Researcher: The target is a 3-hydroxyacyl-CoA dehydrogenase C-terminal domain-containing protein from Bacteroidota.

Target sequence: MKIVVLADEVSFDTIRQLDTEAAWVRITDEKEFALHADADAWFDLSENAMSNNHPAAAIPLFIHAVTDVLPSNKKAIRINAWKGFLENESWEVAGELNDLEKAILSHLNKNTIICANEPGFISARIIAMIINEAYYAKGENVSTEAEIDTAMKLGTNYPYGPFEWAQKIGVQNIYALLKKLSLQDSRYNPAPLLIKTAAA

Starting binder: MMTREELFQRMSQLFPDASEESIEAFAKIAAERGISEKAYERAKQKFKEKYLPNEEIEDPELALVGLIRFFLELLREKKKE

Computed backbone of the complex, before any changes:
């Protein structure tokens, strides 16, 4: 099986561990996908994955897109490739999963959770809300980052507290998701301190 | 000051869809922080006003978000004391 991945070295090294017997090819420019029309799958894990041009082909296309949703004319599967998420036993996916896409995910030993084509899947929305609450509390001087992270790790049994998650994922990515969700639902309104931190 | 057991019992009633493990952990932390009965009742009232609290939160992960919001409200009310 040949799998072509547009990614930085860290993300590439992470995803290729899912199948050590597959032929993994790293590319650095979306135009290089066309050189690999013989691949069994294409993954675009770049920050601009939804806006990249992907050649028309009968090749399963998986794109990192947490905030951006598929337009009606794009044949792709959205996944969450935020730092720490590719390792999850289950992947949340959005898009039309046909037999070819299902076969790729099964080959990578991933359980799939089918999500609507909406911003934030399930888990990204929840993590973003938790991070946002932590930023509200810090901005109101309720507690320190260290104390909030400690309490949240103990209370949720997550491996990271909300400020640690924000650093791993990137505060700008959390802000982008919350901002998009808040257009339709005020419970996602970004905390003032989160906005400020994202603009720095 | 409320005991861990009092906090656990009341928080379990307020968040029936949250896991017992999470409720127990946050109740323990709240007890260690010294949450008074008055702070608890003010936090409960503020939580209901801010988040339209709903005992019918059906998704366990959304129930966790509610529990976290309430815990942070407890800390806000404690700080006012």
């Amino acid at each position: 099986m040949k799998i072509v991945v547009l990614a930085d070295e860290v993300s590439f090294d992470t995803i290729r561990q899912l199948d050590t017997e597959a032929a993994w090819v790293r590319i650095t420019d979306e135009k290089e996908f066309a050189l690999h029309a013989d691949a069994d799958a294409w993954f675009d894990l770049s920050e601009n994955a939804m806006s990249n041009n992907h050649p028309a082909a009968a090749i399963p296309l998986f794109i990192h897109a947490v905030t951006d949703v598929l337009p009606s004319n794009k044949k792709a599967i959205r996944i969450n490739a935020w730092k720490g998420f590719l390792e999850n036993e289950s992947w949340e996916v959005a898009g039309e999963l046909n037999d070819l896409e299902k076969a790729i995910l099964s080959h990578l030993n991933k359980n799939t959770i089918i999500c609507a084509n909406e911003p934030g899947f399930i888990s990204a929305r929840i993590i973003a809300m938790i991070i946002n609450e932590a930023y509200y509390a810090k901005g109101e001087n309720v507690s320190t980052e260290a104390e909030i992270d400690t309490a949240m790790k103990l209370g949720t049994n997550y491996p990271y507290g909300p400020f640690e998650w924000a650093q791993k994922i990137g505060v700008q990515n959390i802000y982008a998701l919350l901002k998009k969700l808040s257009l339709q639902d005020s419970r996602y309104n970004p905390a003032p301190l989160l906005i400020k931190t994202a603009a720095a | 000051m409320m005991t861990r057991e009092e906090l656990f019992q009341r928080m379990s009633q307020l968040f029936p869809d949250a896991s017992e493990e999470s409720i127990e952990a946050f109740a323990k932390i709240a007890a260690e922080r010294g949450i008074s009965e008055k702070a608890y009742e003010r936090a409960k009232q503020k939580f209901k006003e801010k988040y339209l609290p709903n005992e019918e939160i059906e998704d366990p992960e959304l129930a966790l978000v509610g529990l976290i919001r309430f815990f942070l409200e407890l800390l806000r009310e404690k700080k006012k004391e």

Modeller: Every structure and outcome here is computed, and none is measured.

Researcher: The first step changes the binder's F to T at position 26 and L to Y at position 75. Is this variant predicted to bind more strongly?

Modeller: No, it is predicted to bind far more weakly. Binder F26, in helix 2, lies against target M152 and G155, while L75, in helix 4, meets target V142. Threonine offers much less nonpolar surface and tyrosine needs more room, but the variant cannot be placed reliably, so neither explanation is established.

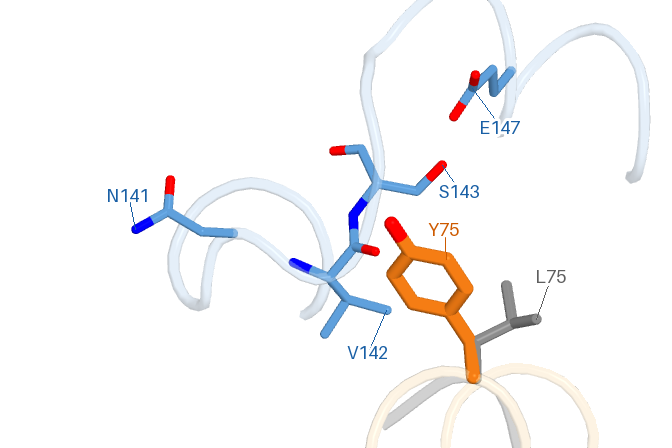
L to Y at position 75, overlaid on the earlier pose, with the old side chain gray, the new one orange, and target N141, V142, S143 and E147 blue. Only one of the repeated predictions is pictured each time, with dashes for its possible hydrogen bonds; some don't hold up in repeat predictions, and the text doesn't count them.

Researcher: I only have budget for improvements. Does A to M at position 25 with L to D at position 75 qualify?

Modeller: It doesn't; predicted binding drops sharply. Binder A25 sits against target G155, where methionine may be crowded, and aspartate would put a charge beside the target's nonpolar V142. Again there is no dependable pose to check these ideas against.

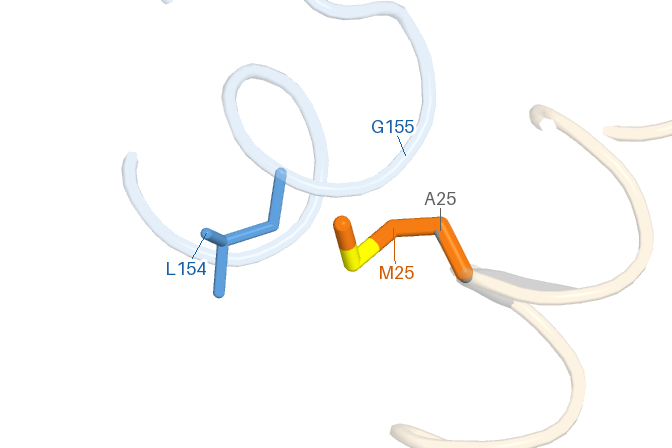
A to M at position 25, overlaid on the earlier pose beside target L154 and G155.

Researcher: Claim: L to M at position 72 with L to R at position 75 leaves binding about equal. True or false?

Modeller: False; the modelled binding is worse. In helix 4, binder M72 keeps target A137 and M152 but loses E133. Binder R75 still reaches target V142, though its charge may suit that surface poorly. Elsewhere, binder F71 loses target M152, while V65 gains target I126.

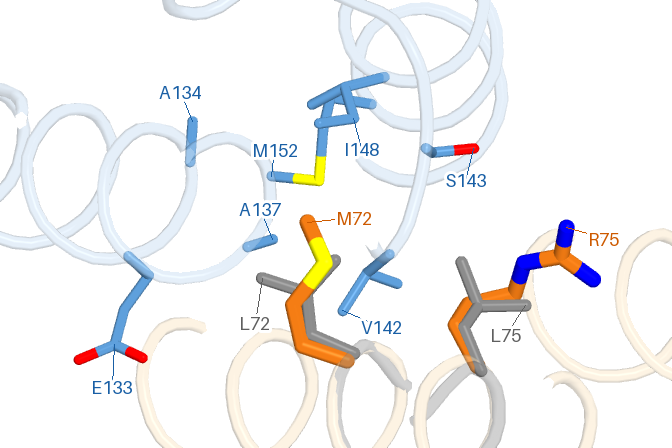
L to M at position 72 and L to R at position 75, with target E133, A137, V142 and M152.

Researcher: What is the net effect of R to W at position 33 and I to A at position 68?

Modeller: A net loss in predicted binding. Binder I68, in helix 4, spans target I130, M152 and T156, whereas alanine reaches only M152. In helix 2, binder W33 replaces a marginal arginine and rests on target A151, which perhaps cannot compensate for thinner packing at the centre.

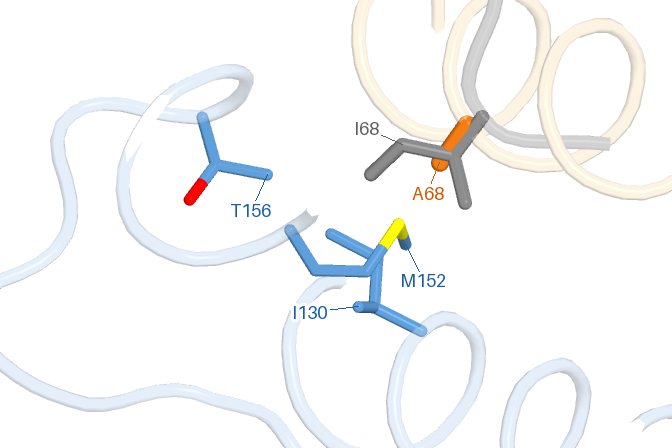
I to A at position 68, with target I130, M152 and T156.

Researcher: Is stronger binding expected from F to M at position 26, F to W at position 71 and L to I at position 75?

Modeller: No, much weaker binding is expected. Binder M26 keeps target G155 and W71 keeps target A151, but both lose target M152. Binder I75 still meets target V142. This suggests that the two phenylalanines fit around the target's methionine better than their replacements do.

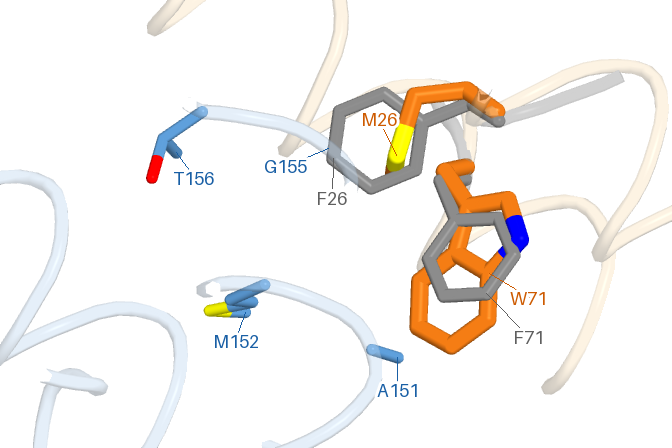
F to M at position 26 and F to W at position 71, with target A151, M152 and G155.

Researcher: Does D to F at position 59 with R to Y at position 69 qualify for my budget?

Modeller: It doesn't; computed binding goes down. Binder loop position 59 makes no lasting contact either way. In helix 4, binder Y69 touches target E133 and M129 and hydrogen-bonds to the latter's backbone, but gives up arginine's salt bridge to E133. Binder R76 picks up that bridge, while I29 loses target L154, so the cause is unclear.

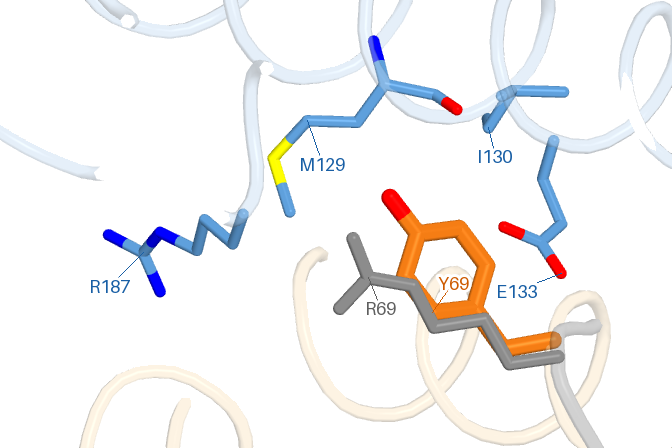
R to Y at position 69, with target M129, I130, E133 and R187.

Researcher: Claim: R to I at position 33 with I to L at position 68 matches the incumbent. True or false?

Modeller: False; it is predicted to bind far worse. Binder position 33 goes from grazing the target to no consistent contact, and L68 keeps all of isoleucine's partners. However, binder F26 and F71 both lose target M152. Leucine's different branching might disturb its neighbours, though this step does not isolate it.

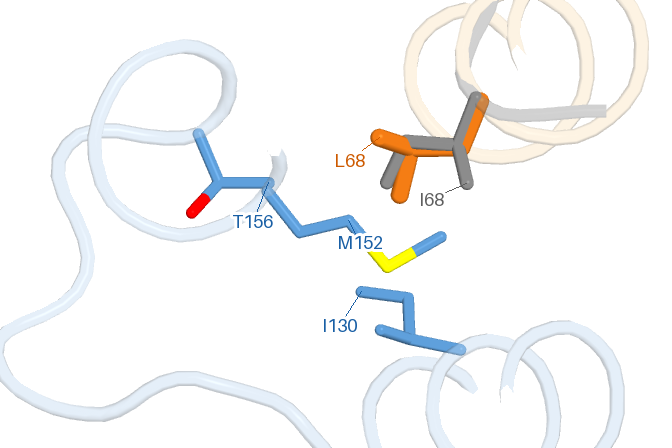
I to L at position 68, with target I130, M152 and T156.

Researcher: What is the net effect of F to W at position 26, R to E at position 33 and L to G at position 72?

Modeller: A large predicted loss. Binder W26 adds a hydrogen bond to the backbone of target G155, and binder E33 has no stable partner. Binder G72 gives up leucine's contacts with target E133, A137 and M152, and binder Y51, L64 and I68 also shed contacts. Glycine plausibly leaves a hollow and loosens helix 4.

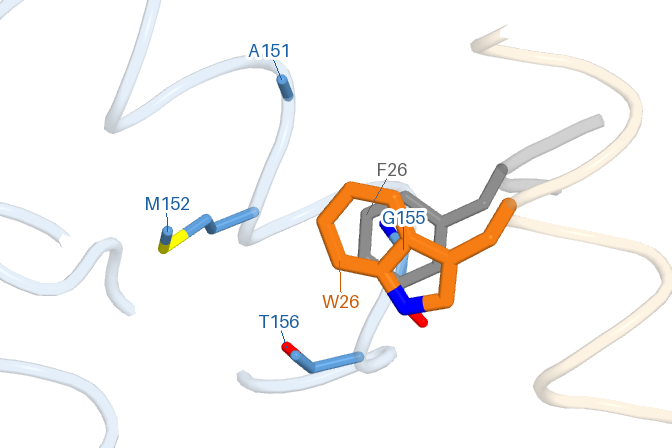
F to W at position 26, with target A151, M152, G155 and T156.

Researcher: Do E to S at position 61, R to Q at position 69 and R to Y at position 76 strengthen predicted binding?

Modeller: No, predicted binding is far weaker. All lie in helix 4, where binder position 61 only brushes the target. Binder Q69 hydrogen-bonds to target E133, and Y76 to the backbone of target A137, but the salt bridges to target E133 and E140 disappear. Removing both positive charges probably suits this acidic patch poorly.

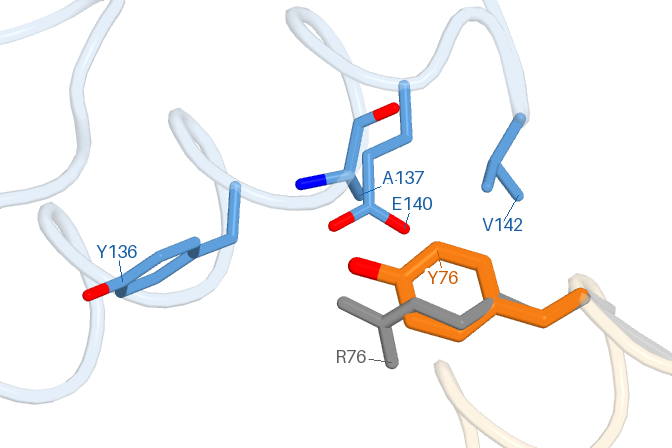
R to Y at position 76, with target Y136, A137, E140 and V142.

Researcher: Does S to N at position 22 with I to L at position 29 earn a place in my budget?

Modeller: It does; predicted binding goes up, and both helix 2 edits enter the incumbent. Binder N22 keeps serine's hydrogen bond to the backbone of target G155, and L29 covers target A151 and L154 as isoleucine does. Binder L72 even loses target M152, so the contacts do not explain the gain.

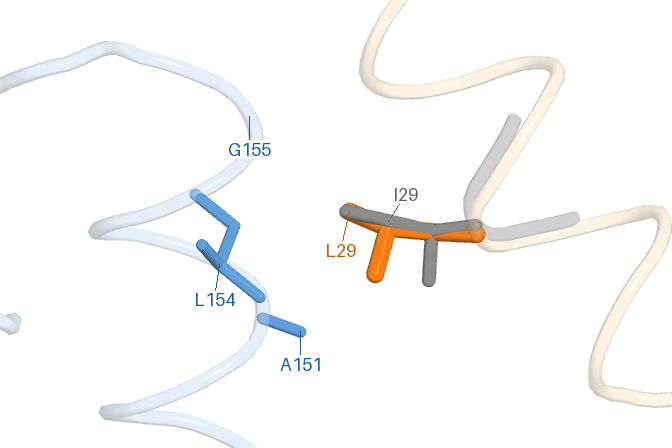
I to L at position 29, with target A151, L154 and G155.

Researcher: Claim: L to F at position 64, V to A at position 65 and K to S at position 79 together make little difference. True or false?

Modeller: False; modelled binding is far worse. Along helix 4, binder F64 adds target I126 and A65 retains target M129. But binder S79 loses lysine's packing and backbone hydrogen bond with target N141, and L75 leaves target V142. Serine may be too short to secure this end of the helix.

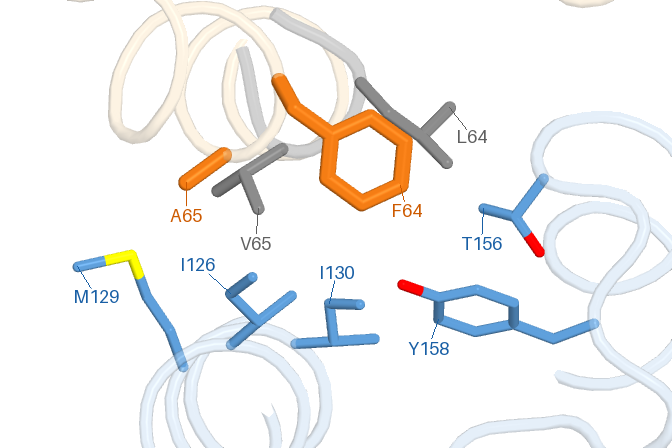
L to F at position 64 and V to A at position 65, with target I126, M129, T156 and Y158.

Researcher: What is the net effect of N to R at position 22, L to A at position 64 and R to E at position 76?

Modeller: A large loss in computed binding. Binder R22 loses the hydrogen bond to target G155, and A64 only skims target Y158, where leucine covers both it and T156. Binder E76 faces target E140 with a like charge, replacing a salt bridge. Any of these could contribute.

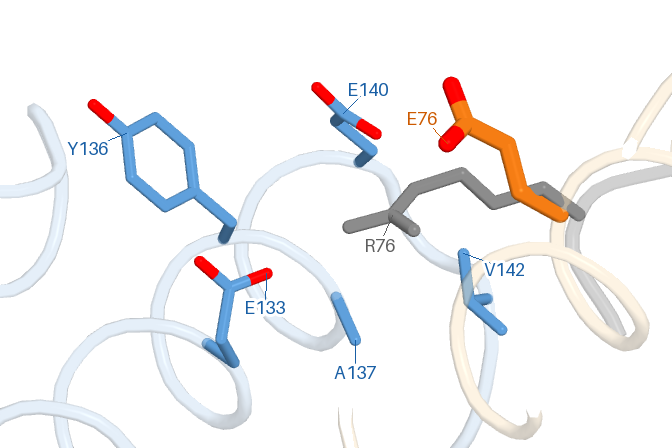
R to E at position 76, with target E133, E140 and V142.

Researcher: Is R to Y at position 33 with L to M at position 64 predicted to bind more strongly?

Modeller: No, the prediction is comparable, so the incumbent stays. Binder Y33 remains at the fringe, and M64 keeps target T156 and Y158. A flexible nonpolar chain seems able to stand in for leucine here.

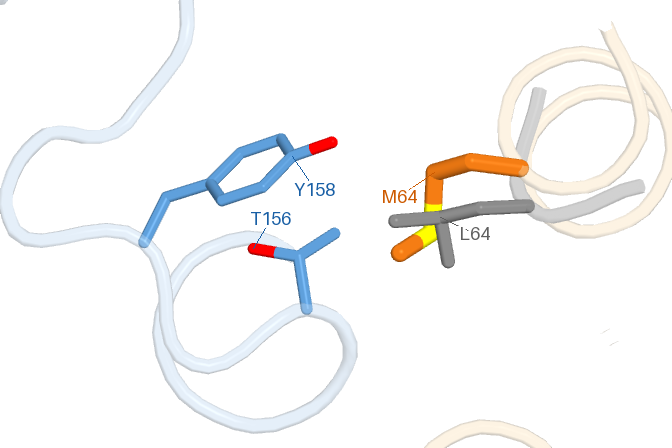
L to M at position 64, with target T156 and Y158.

Researcher: Does E to L at position 55 with R to K at position 76 qualify as an improvement?

Modeller: It doesn't; predicted binding is flat, and neither edit is kept. Binder L55, in a loop, loses glutamate's salt bridge to target R187. Binder K76 preserves the bridge to target E140 and the contact with V142, suggesting that either positive side chain serves.

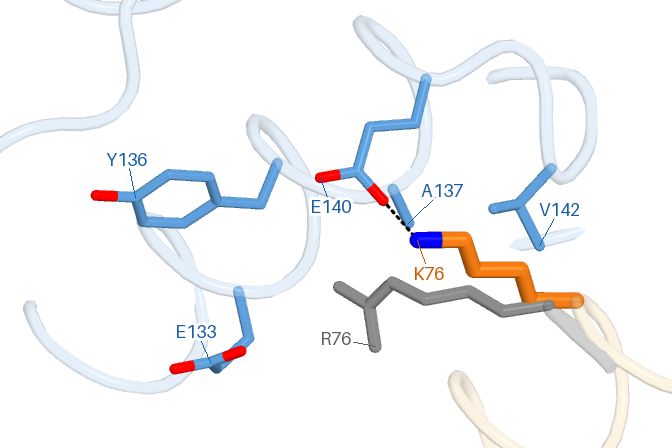
R to K at position 76, with target E133, E140 and V142.

Researcher: Claim: F to W at position 26 with K to V at position 79 binds about as well as the incumbent. True or false?

Modeller: False; it is expected to bind far worse. Binder W26 hydrogen-bonds to the backbone of target G155, but binder N22 and A25 lose their hold on that glycine, perhaps displaced by the larger ring. Meanwhile binder V79, like serine earlier, fails to engage target N141.

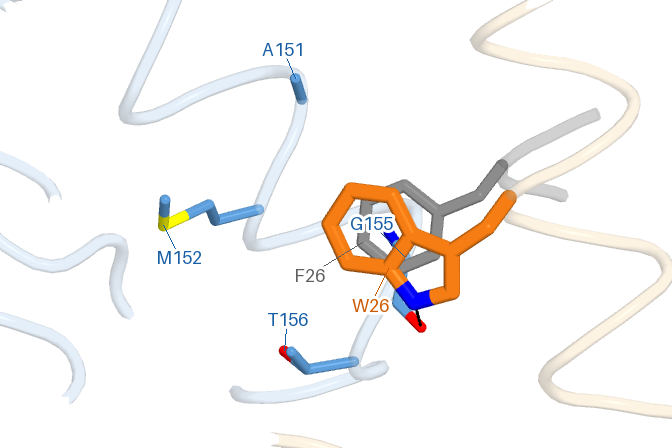
F to W at position 26, with target A151, M152, G155 and T156.

Researcher: What is the net effect of N to Q at position 54, R to K at position 69 and L to I at position 75?

Modeller: Essentially none in the prediction, so the incumbent stands. Binder loop position 54 has no regular partner either way, and I75 keeps target V142. Binder K69 touches target E133 without the salt bridge. That bridge may be dispensable, or offset by binder L62 and V65 gaining target I126.

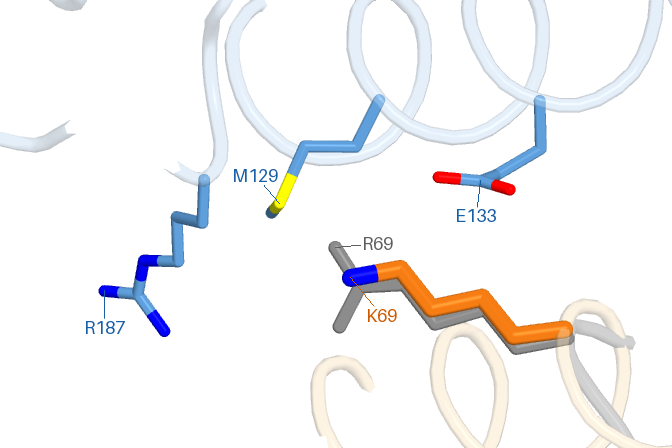
R to K at position 69, with target M129, E133 and R187.

Researcher: Is stronger binding predicted for L to D at position 62, I to V at position 68 and L to F at position 72?

Modeller: Yes, predicted binding is stronger, and all three helix 4 edits carry forward. Binder D62 trades a glancing contact with target M129 for a salt bridge to target R125. Binder F72 keeps target E133 and A137 and adds A134, I148 and M152. Binder V68 releases target T156 but holds I130 and M152. The smaller valine may make room for the ring, though no single edit can be credited.

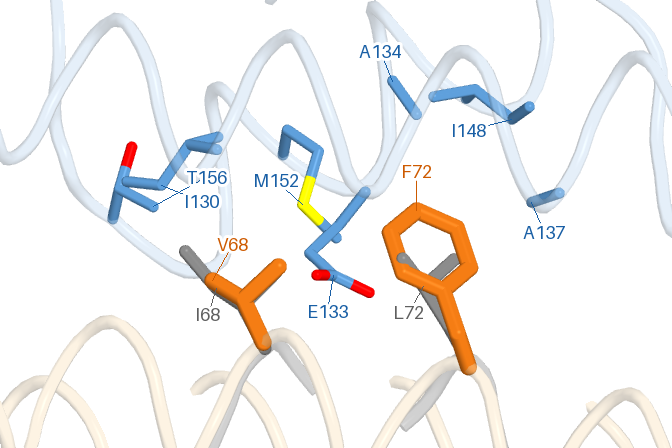
L to F at position 72 and I to V at position 68, with target I130, A134, A137, I148 and M152.

Researcher: Does my budget stretch to F to Y at position 26, V to G at position 65 and R to D at position 76?

Modeller: It doesn't; predicted binding falls steeply, and no trustworthy pose emerges. Judging from the incumbent, tyrosine would add a hydroxyl near target M152, glycine would remove packing against target I126 and M129, and aspartate could repel target E140.

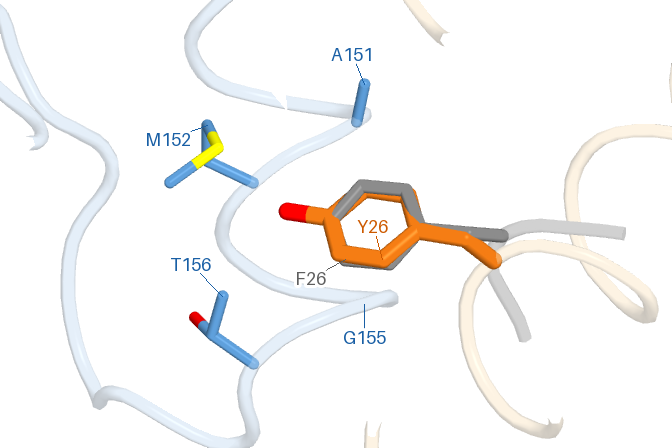
F to Y at position 26, overlaid on the earlier pose beside target M152, G155 and T156.

Researcher: Which design is best overall?

Modeller: The predictions favor the incumbent, carrying S to N at position 22, I to L at position 29, L to D at position 62, I to V at position 68 and L to F at position 72.

Final binder: MMTREELFQRMSQLFPDASEENIEAFAKLAAERGISEKAYERAKQKFKEKYLPNEEIEDPEDALVGLVRFFFELLREKKKE

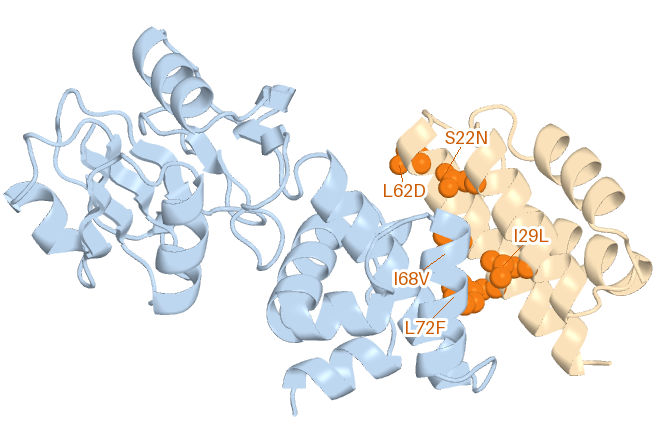
The final complex, with the target pale blue, the binder pale orange and side chains that differ from the start as orange spheres.

Researcher: What does this target want from a binder?

Modeller: The predictions favor a nonpolar centre around target M152, with phenylalanines at binder positions 26, 71 and 72 alongside V68. Around it, binder L29, L64, V65 and L75 extend the packing, with methionine apparently tolerated at 64 and isoleucine at 75. Beside target G155, they favor the binder's small A25 and hydrogen-bonding N22.

They also favor complementary polar partners: binder D62 for target R125, arginine or lysine at 69 and 76 for target E133 and E140, and the long K79 for the target backbone at N141.

Designs fare worse in the predictions when they replace binder F26, cut 64, 65, 68 or 72 down to alanine or glycine, put a charge at 75, make 76 acidic or shorten 79. Each of those edits comes with others, so these preferences are inferences from combinations.